Engineer: What surface does this nanobody cover on its target, a carrier domain-containing protein from Actinomycetes?

The target sequence is: MTTPDPELVAVLRRHLPELAEDTPIAEDTPLAELGLDSMRAVDLLFDIEDTFGVVLPDEALRADTFTSPAGLRAALDRARSGVSG

The starting nanobody is: QVQLVESGGGLVQAGGTLKLSCAASGSLSDDARVAWYRQAPGKQRELVASILSEDLINYADSVKGRFTISKDNAENTLYLRMNSLKPEDTAVYYCKALERYYHRSVSYWGQGTQVTVSS

The predicted pose of the binder on its target:
């Protein structure tokens, strides 16, 4: 079972307040099963852009980006690479 | 540095209407992401409504159909029109703007405006 990036997990936990601190989050865990609804996903987007200082393109907002930690990490990695538009 | 200043809060009876304004002191880009949050006494701050892009507008289930978020880019002002207000809507309302520069983002928060809905 793959453990996601600790920094990303910390951001995720801020938006999943019902999740126990010691419950592990696997890279492929469906975030909806952990309590991430559509509004929490929007709040999480704001937090990711602030925390990591990145710009997520609008296309990422409509993809499966928020389905799992793996999707978020992929979008974050893409944004951090500085690939222009 | 951009400052956001909320106005339009106050005391209103249940069933009433308020329109909140959030004026930016500097220029916000047309593609800035914007939102309204609220925090009721003893509760955590919650997202109420957001405009992520021209066609990505989101509302919390508790306010859907009653609240409308809008943005006037020419006036650098965000709005939240609140209809059919309920006592449960009582909170301090905050506006937020996230400006996107190059590969960076910067967010700004307003000071908050009190909305009190009496039954």
């Amino acid at each position: 079972m793959t453990t996601p990036d600790p920094e990303l997990v910390a951001v995720l936990r801020r938006h999943l307040p019902e999740l126990a601190e010691d419950t592990p989050i696997a890279e492929d865990t469906p975030l909806a099963e952990l309590g991430l609804d559509s509004m929490r996903a929007v709040d999480l987007l704001f937090d990711i852009e602030d925390t990591f200082g990145v710009v997520l393109p609008d296309e990422a907002l409509r993809a499966d980006t928020f389905t799992s930690p793996a999707g978020l990490r992929a979008a974050l990695d893409r944004a951090r690479s500085g690939v222009s538009g | 540095q951009v400052q956001l200043v909320e106005s339009g809060g106050g005391l209103v009876q249940a069933g009433g209407t308020l329109k909140l304004s959030c004026a930016a002191s500097g220029s916000l880009s047309d593609d800035a992401r914007v939102a309204w949050y609220r925090q009721a006494p003893g509760k955590q701050r919650e997202l109420v409504a957001s405009i992520l892009s021209e066609d990505l507008i989101n509302y919390a289930d508790s306010v859907k159909g009653r609240f409308t978020i809008s943005k006037d880019n020419a006036e650098n002002t965000l709005y939240l029109r609140m209809n059919s207000l309920k006592p449960e809507d009582t909170a301090v309302y905050y506006c937020k703007a996230l400006e996107r520069y190059y590969h960076r983002s910067v967010s700004y928060w307003g000071q908050g405006t009190q909305v009190t809905v009496s039954s």

Analyst: It covers a helix and the loop after it. There the target's hydrophobic Met39, Val42, Leu45, Phe46, Val55 and Leu61 mix with acidic Asp43, Glu49, Asp50 and Asp58. Numbering is sequential along each chain, without an antibody scheme. Every structure and binding verdict here is computed, not measured.

Engineer: How does the nanobody fare with the substitutions V34I/S105A?

Analyst: It ranks better and becomes the parent sequence. In CDR3, Ser105 hydrogen-bonds to the target's Glu49 backbone, whereas Ala105 rests against Glu49 and Val54 and makes a backbone hydrogen bond with Gly53. The binder's His103 gains another with target Val55. Residue 34 only grazes target Phe46 either way. A closer CDR3 fit may explain the gain, though neither substitution is tested alone.

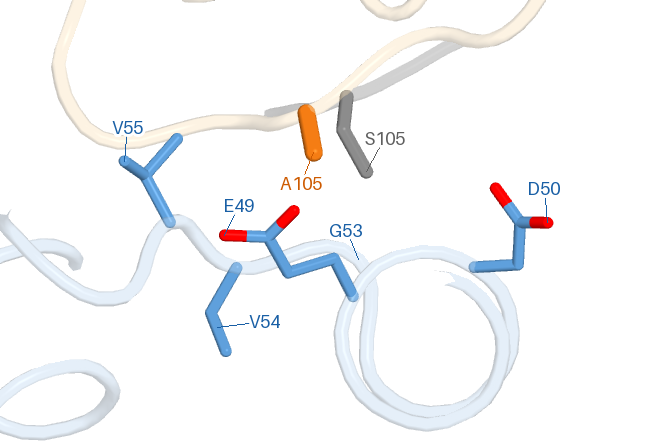
S105A near target Glu49, Gly53 and Val54, with the old side chain gray, the new one orange and target residues blue. These views use one predicted model apiece and draw its polar contacts as dashes; the description keeps to bonds found in a majority of the models.

Engineer: What about R33W/D55W?

Analyst: Predicted binding is far weaker, with no reliable placement for the nanobody. Its Arg33 in CDR1 forms salt bridges with target Glu49 and Asp58 and a hydrogen bond to the target's Leu56 backbone, while its Asp55 has no lasting contact. Tryptophan cannot replace that charge, a plausible but unisolated cause.

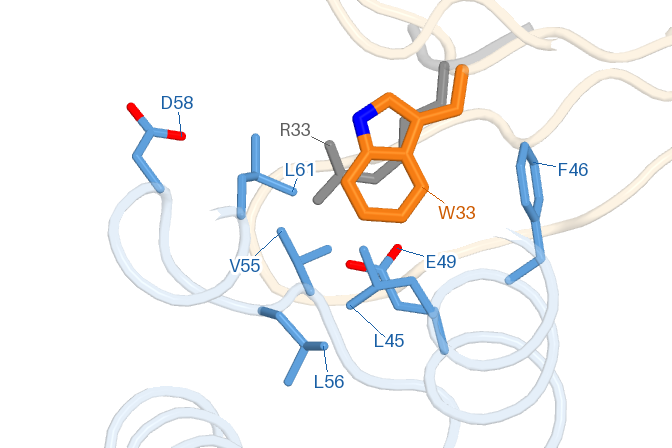
R33W with target Glu49, Leu56 and Asp58.

Engineer: And S50L, in CDR2?

Analyst: That ranks far worse. Leucine presses against target Val42 and Phe46, which serine only brushes, but the binder's Leu52 loses both, along with Leu45. The extra bulk seems to displace a better-placed neighbor.

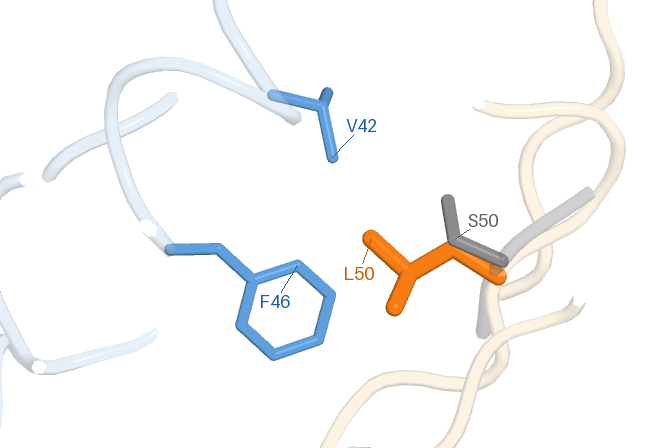
S50L beside target Val42 and Phe46.

Engineer: What does S53F do?

Analyst: Predicted binding is about the same, so the parent sequence stays. Serine skims target Asp58, while the ring lies against Asp58, Leu61 and Arg62. However, the binder's Arg33 loses target Leu45 and its Leu56 loses target Leu61, so gains and losses may cancel.

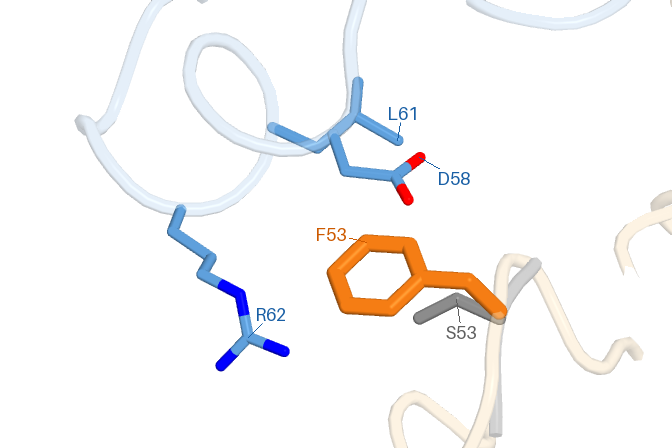
S53F with target Asp58, Leu61 and Arg62.

Engineer: How does S107H compare?

Analyst: It is expected to be a much weaker binder. Ser107 in CDR3 hydrogen-bonds to target Asp50, which histidine merely leans against. The binder also loses Lys96's salt bridge to Asp50 and His103's backbone bond to Val55, suggesting a wider disturbance.

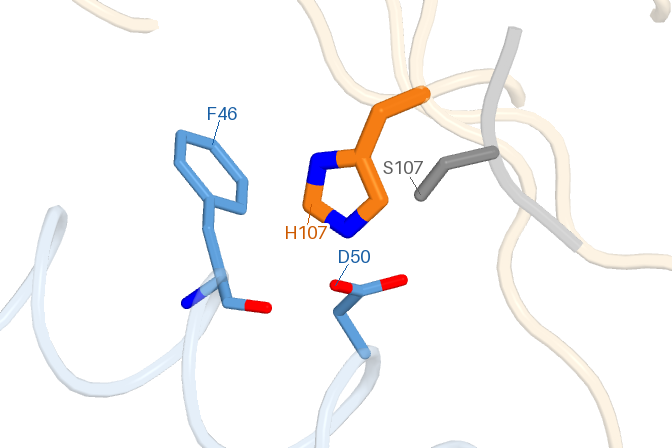
S107H near target Phe46 and Asp50.

Engineer: And the CDR3 pair R100Y/R104N?

Analyst: This candidate is far less likely to bind, by the model, and its position is uncertain. In the parent sequence, Arg100 touches target Val55 and pairs with Asp58, while Arg104 touches Val83. Which replacement does the damage is unresolved.

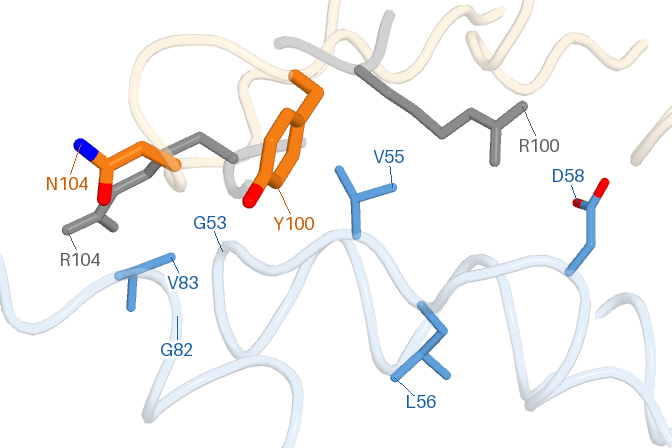
R100Y/R104N with target Val55, Asp58 and Val83.

Engineer: What happens with S107A?

Analyst: It is predicted to diminish binding sharply. Alanine hardly reaches target Asp50, and the same Lys96 and His103 bonds disappear. Since larger and smaller replacements both do this, serine's hydroxyl probably holds this region in place.

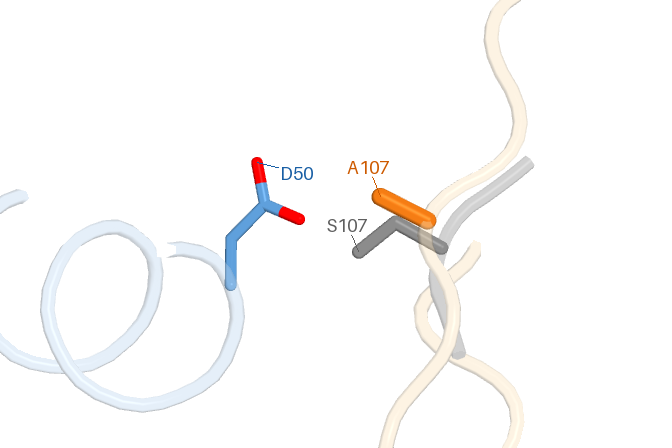
S107A beside target Asp50.

Engineer: How about S53K/R100E?

Analyst: Predicted binding is stronger, making this the new parent sequence. Lys53 reaches target Leu61, as does the binder's Arg33, and Glu100 keeps the contact with target Val55. Yet both Arg100's and Arg33's salt bridges to target Asp58 go, as does His103's backbone bond. The contacts don't readily explain the gain, but those bridges appear dispensable.

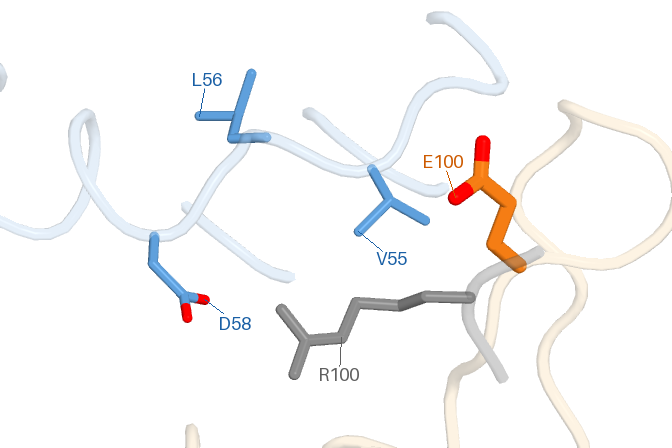
R100E with target Val55, Leu56 and Asp58.

Engineer: What comes of R33H/A105S?

Analyst: It ranks far worse. His33 keeps target Phe46, but has only a hydrogen bond to Glu49 in place of the salt bridge, and loses Leu61 and the Leu56 backbone. Ser105 retains the backbone bond to target Gly53. I suspect the loss of arginine's reach and charge, although the return to serine may contribute.

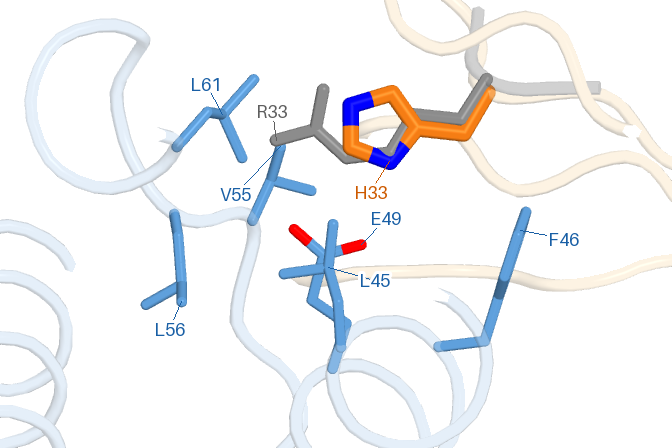
R33H with target Phe46, Glu49, Leu56 and Leu61.

Engineer: And L56V/Y59E, both in CDR2?

Analyst: The pair is predicted to diminish binding greatly. The binder's Leu56 touches target Leu61, but the shorter valine has no stable contact, and Lys53 loses Leu61 too. Residue 59 remains marginal to target Met39. Uncovering Leu61 may be costly, though so might the added negative charge.

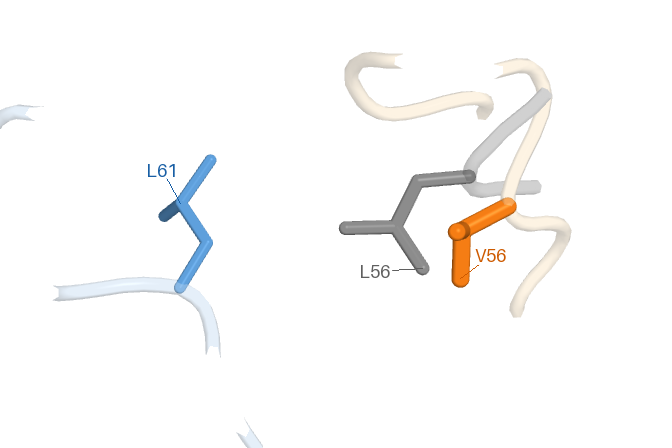
L56V near target Leu61.

Engineer: What is the prediction for L98I/R104Y?

Analyst: Much weaker binding, with no trustworthy arrangement of the complex. In the parent sequence, Leu98 sits against target Phe46 and Glu49, while Arg104 just grazes Gly53. Isoleucine branches closer to the backbone and may fit poorly, but the tyrosine could also be responsible.

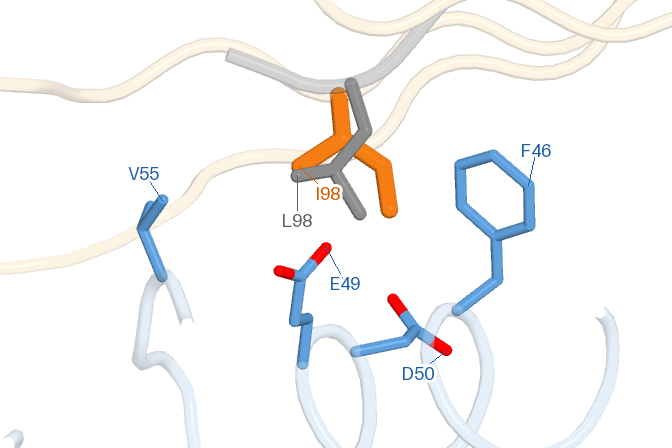
L98I with target Phe46, Glu49 and Asp50.

Engineer: How does L52W/R104T do?

Analyst: It is much less likely to bind, by the model. Trp52 keeps leucine's contacts with target Val42, Leu45 and Phe46 and adds Leu61, which the binder's Arg33 and Lys53 both lose. Thr104 settles against target Gly53, and Lys53 gains a salt bridge to Asp58. Crowding by tryptophan is plausible, although every candidate replacing Arg104 also ranks far worse.

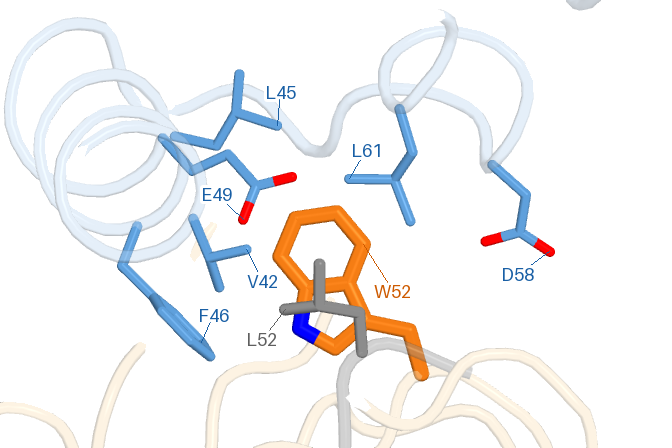
L52W with target Val42, Leu45, Phe46 and Leu61.

Engineer: And N58F?

Analyst: It is predicted to boost binding and becomes the parent sequence. This CDR2 position touches target Val42 before and after, and the binder's Lys53 gains contact with target Asp58. A nonpolar ring probably suits valine better than a polar amide does.

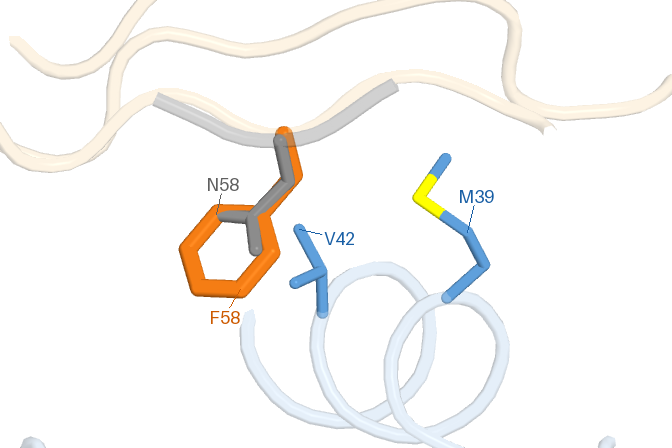
N58F near target Met39 and Val42.

Engineer: What about L52Y/K53W?

Analyst: Expect a far weaker binder. Tyr52 gains a hydrogen bond to target Glu49 but gives up Val42, while Trp53 adds target Pro57 to lysine's contacts. The binder's Arg33 loses Leu45 and Leu61, and its Leu47 loses Met39. As with tryptophan, a ring at 52 may unsettle its neighbors, though again it isn't tested alone.

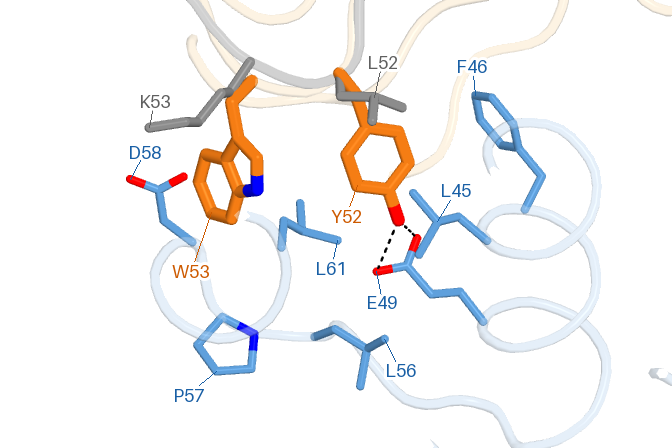
L52Y/K53W with target Glu49, Pro57, Asp58 and Leu61.

Engineer: Where does K53R rank?

Analyst: About level, so lysine stays. Arginine keeps the charge but only skims target Asp58 and Leu61, which lysine contacts more fully. Those particular contacts seem to matter little.

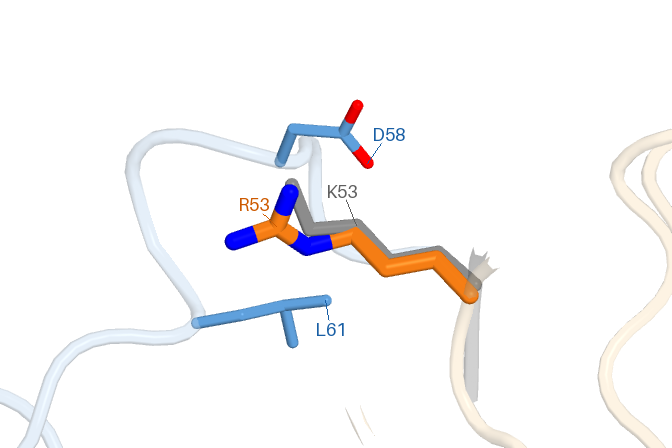
K53R beside target Asp58 and Leu61.

Engineer: And S50W/K53F?

Analyst: It ranks far worse, and the model cannot place it convincingly. The parent sequence has Ser50 just short of target Val42 and Phe46, and Lys53 against Asp58 and Leu61. Earlier, phenylalanine at 53 is tolerated while leucine at 50 is not, so bulk at 50 is the likelier cause.

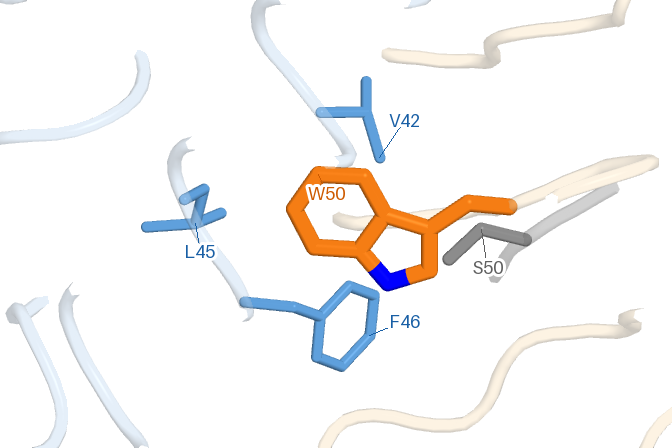
S50W with target Val42, Leu45 and Phe46.

Engineer: Which candidate is best overall?

Analyst: The one carrying V34I/S53K/N58F/R100E/S105A. It ranks far better than the start, and its predicted interface is confident.

Its sequence is: QVQLVESGGGLVQAGGTLKLSCAASGSLSDDARIAWYRQAPGKQRELVASILKEDLIFYADSVKGRFTISKDNAENTLYLRMNSLKPEDTAVYYCKALEEYYHRAVSYWGQGTQVTVSS

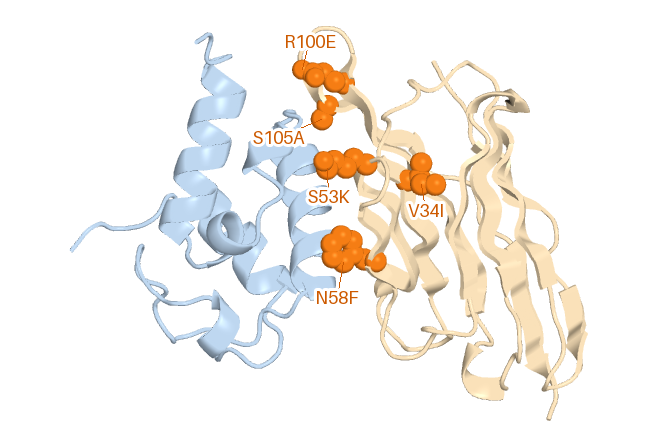
The final complex, with the target pale blue, the binder pale orange and side chains differing from the start as orange spheres.

Engineer: So what does this target want from a binder?

Analyst: The predictions favor nonpolar cover for its hydrophobic patch: binder Leu47, Leu52 and Phe58 over Val42, Leu52 and Leu98 over Phe46, and binder Leu56 over Leu61. The target's acids take specific partners, with binder Arg33 at Glu49, Lys96 and Ser107 at Asp50, and Tyr37 at Asp43. The best candidate also has a small Ala105 against the target's loop.

Binder position 53 tolerates variety, and a salt bridge to target Asp58 appears optional. The predictions disfavor enlarging binder Ser50 or losing Ser107's hydroxyl. Paired substitutions also suggest avoiding rings at 52 and keeping Arg33, Leu56, Leu98 and Arg104. Added contacts tend to be poor bargains when they displace existing ones.